A lone arginine, set in a loop, stands out on an otherwise largely helical patch of today's target, a rhodanese-like domain-containing protein from Achromobacter. Our binder is a nanobody. Every structure and binding outcome here comes from prediction, and none from measurement.

The target reads: MKQISDVAVPAREAAGESGSVILDVRRRPVFEAATDQIPGSKWRDPAEAGQWLHELDPSIPTIVYCVHGHEVSQSVALTLNEAGISARYIQGGIEAWREAGLPLVNKTEGAVE

The starting nanobody reads: DVQLVESGGGLVQAGGSLGLSCAASGTVSDFAIMGWYRQAPGKQREMVATSYFLAGSAYADSAKGRFTISRDNAKNTVYLQMNSLKPEDTAVYYCNYKGVSGSGTLEEYWGQGTQVTVSS

Co-folded model of the target and the binder:
């Protein structure tokens, strides 16, 4: 990997994938204040990526996202790839996902209406 | 840019201990991956220990149980405590930094290296 953009994935392309695990890696205060998530995603504290990465199956591709697809999700993607896990980050984060009109679910309920 | 300043190398008898430190300064990422590599004469540079950002670490098999990497994020400093040293641990030890800049550029920096020599 020569540039972090080599592991970027556009929101619409990420939404079309059925075989990837999607992780919400917004910082804890940001996640706690947020009201929604990408459907099927689970939150993982980005500060603890070096620890929870051992829970991931290296044979399954991982997609991570934060708010805007900047330092946080890019750094988590770097960490996972350095540890041998195929990881990409959503370009533009959940905000690009929202701007594309893609589905979102309530964080606290996990249900789609 | 990031600058790395290493210290702590030297000569020690087999069975002894040494601590290495590496301080990062400049525009240091909160999510930087920092670690230690070593290169013995005639060998390829190899990973010894890695500290992932904030928490979590990984070790080469040769280091497990003897070496401990730790990190003081307030000082942007990573430490390598080396115990039960063996002559085969003799090498130049290099601090490594990997991170993503604010512009999305992958950055990698290396320290100048510090010699560790373990006598029998």
């Amino acid at each position: 990997m020569k540039q972090i953009s080599d592991v970027a994935v556009p929101a619409r392309e990420a939404a079309g994938e059925s075989g990837s695990v999607i992780l919400d890696v917004r910082r804890r205060p940001v996640f706690e204040a947020a009201t929604d998530q990408i459907p099927g995603s689970k939150w993982r504290d980005p500060a603890e990526a070096g620890q929870w990465l051992h829970e991931l199956d290296p044979s399954i591709p991982t997609i991570v996202y934060c708010v805007h697809g900047h330092e946080v999700s890019q750094s988590v993607a770097l960490t996972l790839n350095e540890a041998g896990i195929s990881a990409r980050y959503i370009q533009g984060g959940i905000e690009a996902w929202r701007e594309a009109g893609l589905p979102l679910v309530n964080k606290t309920e996990g249900a789609v209406e | 840019d990031v600058q790395l300043v290493e210290s702590g190398g030297g000569l020690v008898q087999a069975g002894g201990s040494l601590g290495l430190s590496c301080a990062a300064s400049g525009t240091v990422s909160d999510f930087a991956i920092m670690g230690w590599y070593r290169q013995a004469p005639g060998k390829q540079r190899e990973m010894v220990a890695t500290s992932y950002f904030l928490a979590g670490s990984a070790y080469a098999d040769s280091a497990k149980g003897r070496f401990t990497i730790s990190r003081d994020n307030a000082k942007n400093t990573v430490y390598l405590q080396m115990n039960s040293l063996k002559p085969e641990d003799t090498a130049v030890y290099y601090c490594n930094y990997k991170g993503v800049s604010g512009s999305g550029t992958l950055e990698e920096y290396w320290g100048q290296g510090t010699q560790v020599t373990v006598s029998s």

Numbering is sequential along each chain, with no antibody scheme. At the outset, CDR1 reaches that arginine, the target's Arg27. CDR2 lies along the target's stretch from Pro46 to Leu53, and CDR3 meets its N-terminus and the helix bearing Leu78. Every swap is in the nanobody and is compared with the working design, the best so far.

We begin with phenylalanine in place of Tyr52, a CDR2 residue resting on the target's Gly50, Leu53 and Thr79. Here is the call: predicted binding is flat. The new ring keeps those partners and adds Ala83, so the hydroxyl seems dispensable. We keep the starting design.

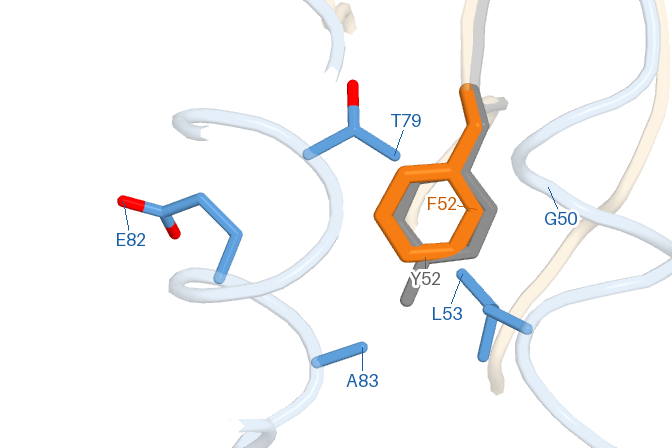
Phenylalanine in place of Tyr52 near the target's Gly50, Leu53, Thr79 and Ala83, with the old side chain gray, the new one orange and target residues blue. Each close-up shows one of several predicted models, with close polar atoms joined by dashes; the text goes by what most predictions agree on, which may be fewer bonds.

Next come tyrosine in place of Phe53, which lies against the target's Pro46 and Ala47, and leucine in place of CDR3's Gly104, which grazes Ile4 and Gln74. What the pair produces is much weaker predicted binding. No reliable pose emerges, so we can neither read contacts nor assign blame.

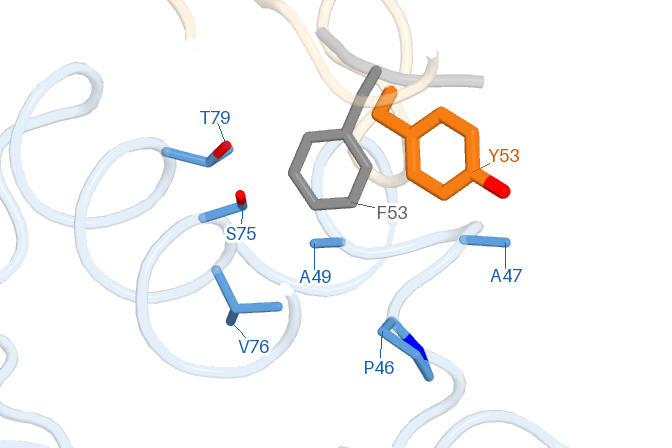
Tyrosine in place of Phe53, overlaid on the earlier pose, near the target's Pro46, Ala47 and Thr79.

Now take tryptophan in place of that same Gly104, alone. Carrying it, the binder forms a predicted interaction weaker than the working design's. The indole does reach the target's His70 and Gln74, but its bulk may sit awkwardly in this loop.

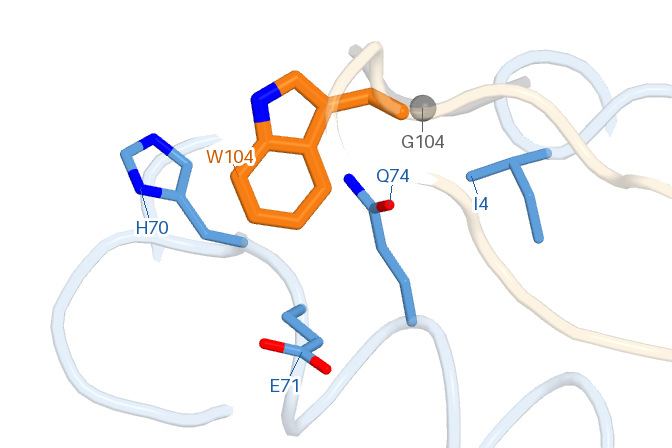
Tryptophan in place of Gly104, with the target's Ile4, His70 and Gln74.

Back in CDR2, we try glycine in place of Leu54, which leans on the target's Ala47. This variant probably binds better, by the prediction, and becomes the working design. The glycine only brushes the target, but neighboring Phe53 gains a backbone-to-backbone hydrogen bond with the target's Gly50. Shedding the side chain plausibly lets the two main chains meet.

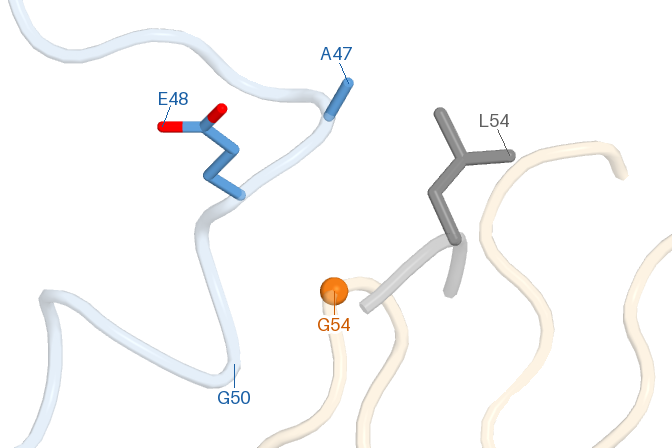
Glycine in place of Leu54, beside the target's Ala47, Glu48 and Gly50.

The next design has leucine in place of CDR1's Val28, which has no stable partner, and again phenylalanine in place of Tyr52, now against the target's Leu53, Thr79, Glu82 and Ala83. The computed call: binding is flat. Leu28 finds no partner either, and the ring keeps all of its own. Neither swap is retained.

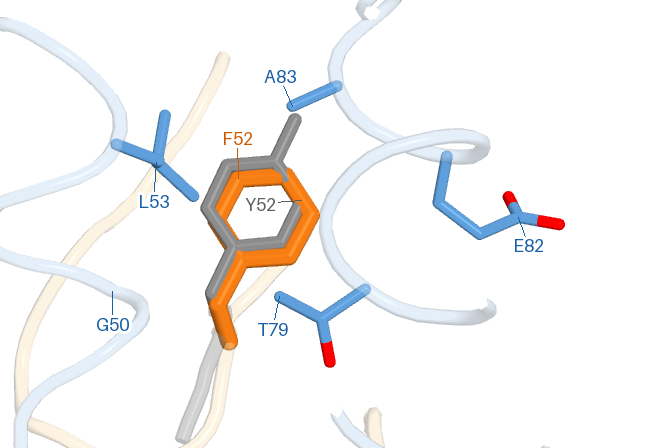
Phenylalanine in place of Tyr52, among the target's Leu53, Thr79, Glu82 and Ala83.

Consider lysine in place of Ala58, a CDR2 residue with no lasting hold on the target. What this produces is unaltered predicted binding. The lysine makes no steady contact either, and we set it aside.

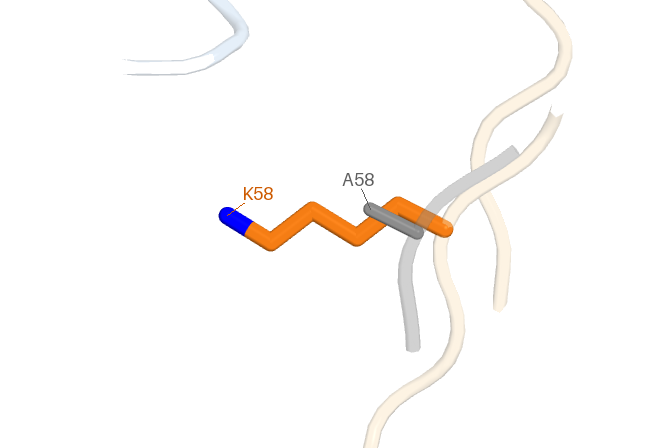
Lysine in place of Ala58, with no target residue near enough to draw.

In CDR3, we put isoleucine in place of Val100, which nestles against the target's Ile4, Gln74 and Leu78. The modelled interaction matches the working design's, so valine stays. Isoleucine keeps the same partners, as suits a similar hydrophobic side chain. Elsewhere, Gly104 gains a backbone hydrogen bond to the target's Ile4 while Asp30 loses its salt bridge to Arg27, changes that may offset each other.

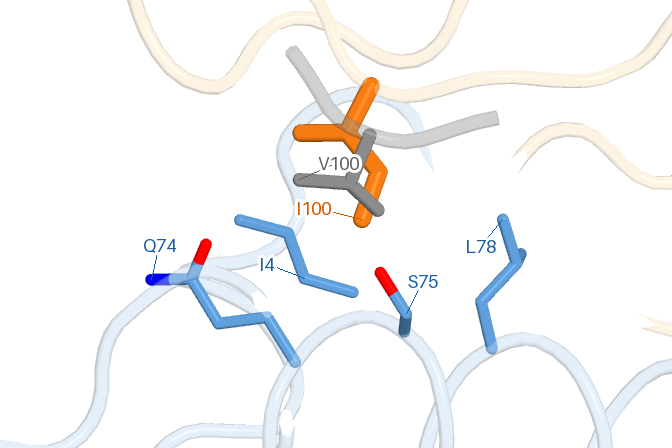
Isoleucine in place of Val100, against the target's Ile4, Gln74 and Leu78.

Now we combine glycine in place of Ala55, which touches the target's Gln51, with lysine in place of the unengaged Ala58. This variant is predicted to bind better, and both swaps join the working design. Gly55 skims the target's Gly50 and Gln51, and Lys58 just reaches Glu82. Lysine alone changed nothing, so the glycine may help the loop settle, alone or together with the lysine.

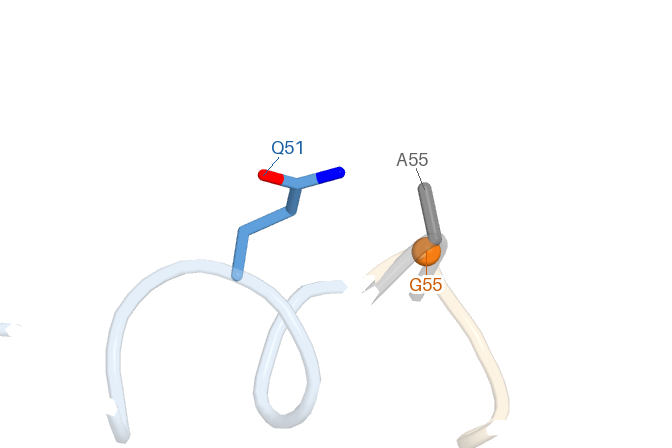
Glycine in place of Ala55, next to the target's Gln51.

Then come asparagine in place of Asp30, the salt-bridge partner of the target's Arg27, and leucine in place of Gly56, which brushes Gly50, Gln51 and His54. The call: predicted binding is sharply down. The salt bridge is gone, and Leu56 presses on the target's Gly50, Leu53 and His54, while Tyr52 loses Leu53. Lost charge, crowding or both could be responsible.

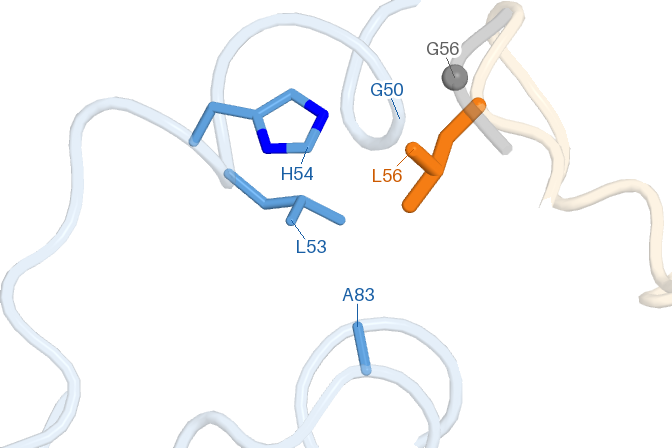
Leucine in place of Gly56, facing the target's Gly50, Leu53 and His54.

What about leucine in place of Lys58, on the fringe of the target's Glu82? It produces weaker predicted binding. Leucine finds no partner, and Phe53 loses both the target's Ala47 and its bond to Gly50. Perhaps a positive charge near the glutamate helps position this version of the loop.

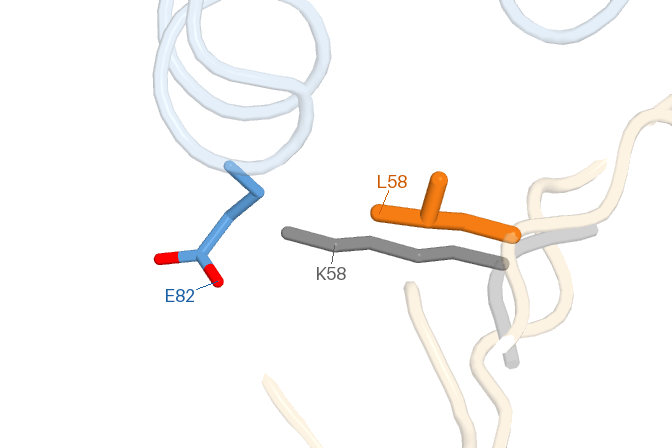
Leucine in place of Lys58, with the target's Glu82.

We turn to alanine in place of Gly54, which lightly touches the target's Ala47, Glu48 and Gln51. Carrying it, the binder forms a weaker modelled interaction than the working design does. That is despite a backbone hydrogen bond to Gln51. Even a methyl group may restrict the shape this loop needs.

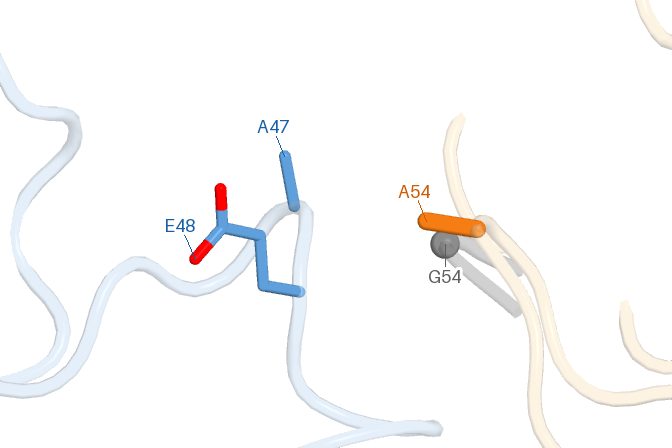
Alanine in place of Gly54, near the target's Ala47 and Glu48.

At the same spot, we put leucine in place of Gly54, restoring the original residue. This variant probably binds far worse, the prediction says. Leucine barely engages the target, and Phe53's bond to Gly50 disappears. Glycine, alanine and leucine thus rank in order of size, which suggests a need for room or backbone freedom.

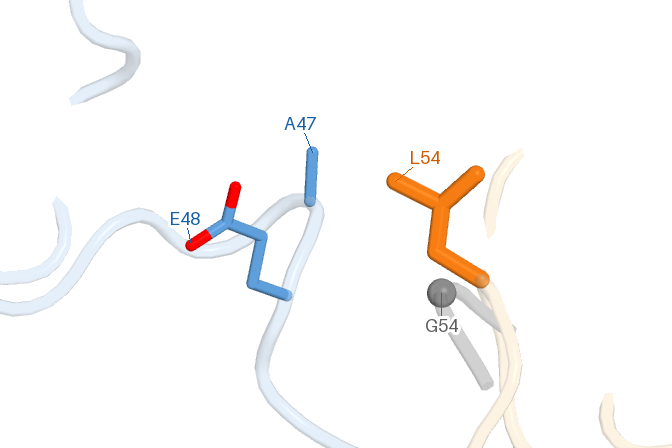
Leucine in place of Gly54, near the target's Ala47 and Glu48.

Next we pair valine in place of Tyr52, which spans the target's Gly50, Leu53, Thr79, Glu82 and Ala83, with phenylalanine in place of CDR3's Leu106, which covers Met1, Gln3 and Leu78. The computed call: binding is far down. Val52 keeps only Thr79, Phe106 keeps only Leu78, and Val100 slips off Leu78. Packing thins in both loops, so either swap could be at fault.

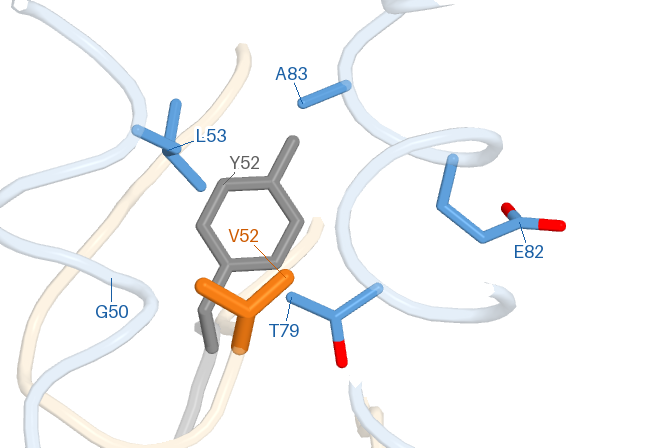
Valine in place of Tyr52, with the target's Gly50, Leu53, Thr79 and Ala83.

Here is methionine in place of Phe53, which rests on the target's Ala47 and bonds through its backbone to Gly50. The result is unaltered predicted binding, and the swap is not kept. The Ala47 contact goes but the hydrogen bond survives, suggesting the main chain matters more than the ring.

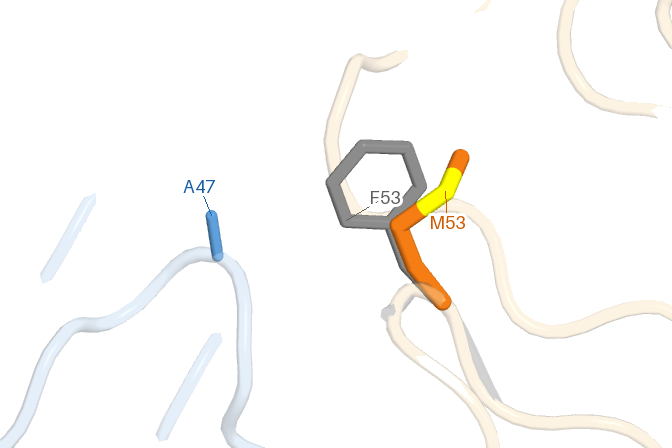
Methionine in place of Phe53, beside the target's Ala47.

Now we try glutamate in place of Val100, amid the target's Ile4, Gln74 and Leu78. The predicted interaction is much weaker than the working design's. Glutamate leaves all three and lies against the target's Glu71. A charge likely suits this greasy spot poorly, especially with another acid nearby.

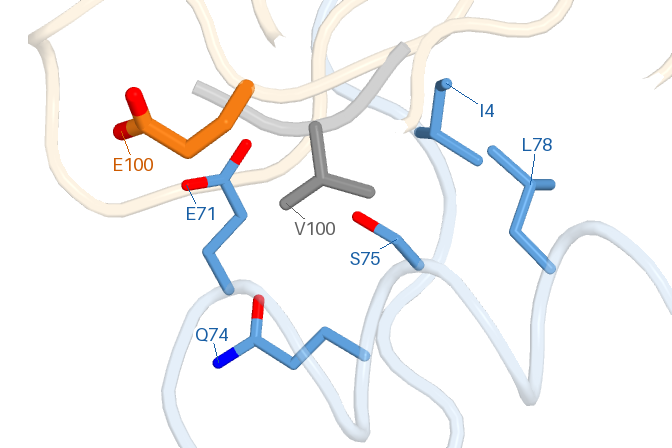
Glutamate in place of Val100, with the target's Ile4, Glu71, Gln74 and Leu78.

Another design has leucine in place of CDR1's Phe31, which contacts the target's Arg27, Pro46, Val72 and Ser75, and serine in place of Gly104, close to Ile4 and Gln74. It is predicted to bind about equally, and we keep neither. Leu31 holds only Val72 and Ser75, while Ser104 hydrogen-bonds to Gln74, so a gain may be masking a loss.

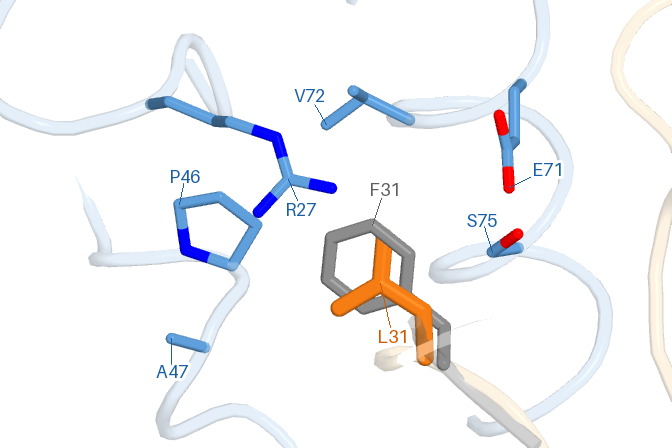
Leucine in place of Phe31, with the target's Arg27, Pro46, Val72 and Ser75.

Take proline in place of Phe53, whose partners remain the target's Ala47 and Gly50. The call: predicted binding is up, and proline enters the working design. Like methionine, it gives up Ala47 and keeps the bond to Gly50, so those contacts don't explain the gain. Its ring may hold the backbone in a shape ready to bind.

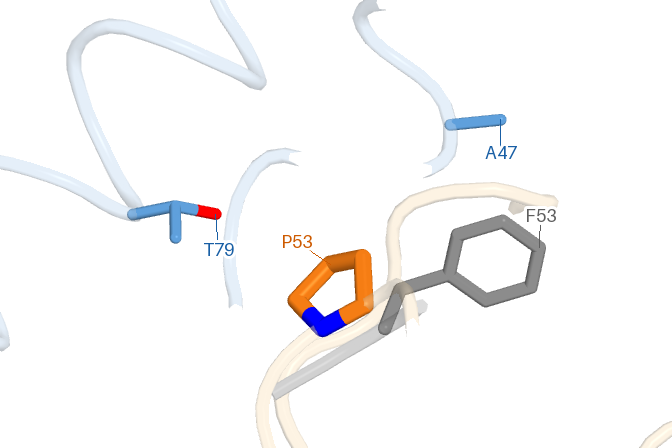
Proline in place of Phe53, with the target's Ala47 and Thr79.

We also try valine in place of Asp30, still paired with the target's Arg27, and tryptophan in place of CDR3's Ser101, which grazes Glu71. What they produce is weaker predicted binding. Neither newcomer finds a steady partner. The lost salt bridge is a plausible cause, though the tryptophan's share is unknown.

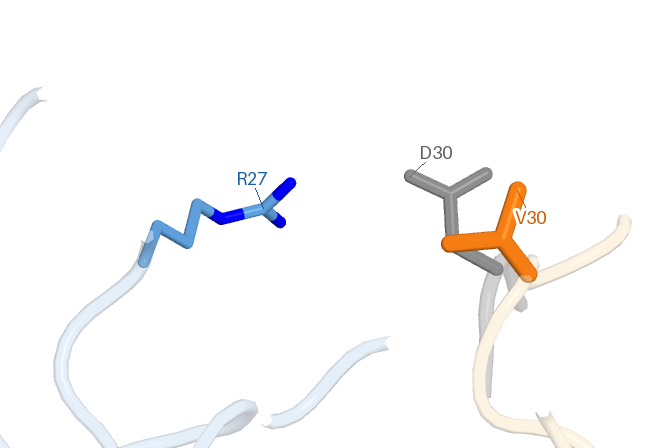
Valine in place of Asp30, near the target's Arg27.

The best design overall therefore carries Pro53, Gly54, Gly55 and Lys58, all in CDR2. It is predicted to bind far better than the start, with a confidently modelled interface.

Its sequence is: DVQLVESGGGLVQAGGSLGLSCAASGTVSDFAIMGWYRQAPGKQREMVATSYPGGGSKYADSAKGRFTISRDNAKNTVYLQMNSLKPEDTAVYYCNYKGVSGSGTLEEYWGQGTQVTVSS

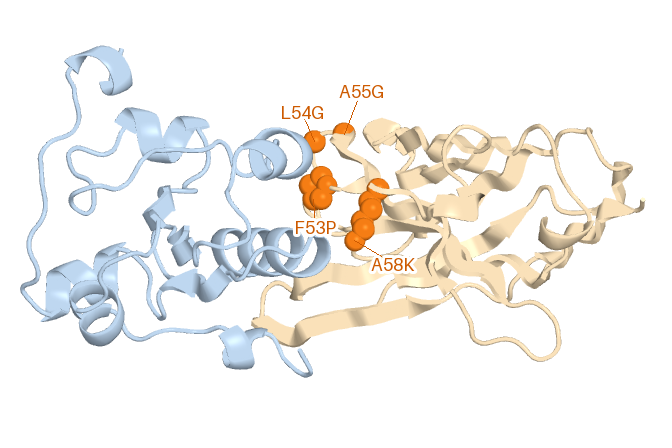
The final complex, with the target pale blue, the binder pale orange and side chains that differ from the start as orange spheres.

So what does this target want? Above all, the predictions favor a CDR2 that meets it through the backbone. The binder's Pro53 hydrogen-bonds to the target's Gly50, and Gly54 to Ala47 and Gln51, with Gly55 and Lys58 favored as a pair. Around that, they favor an aromatic ring at binder position 52, over the target's Leu53 and Thr79, and valine or isoleucine at 100, against Ile4 and Leu78.

The modelled interface also rests on the binder's Phe31, Ile33 and Leu106 for packing, and on salt bridges from Asp30 to the target's Arg27 and from Lys98 to Glu82, though none of these was changed alone. The predictions disfavor alanine or leucine at binder position 54, leucine at 58, glutamate at 100 and tryptophan at 104. Paired swaps also counsel caution about shrinking 52, enlarging 56 or removing the charge at 30.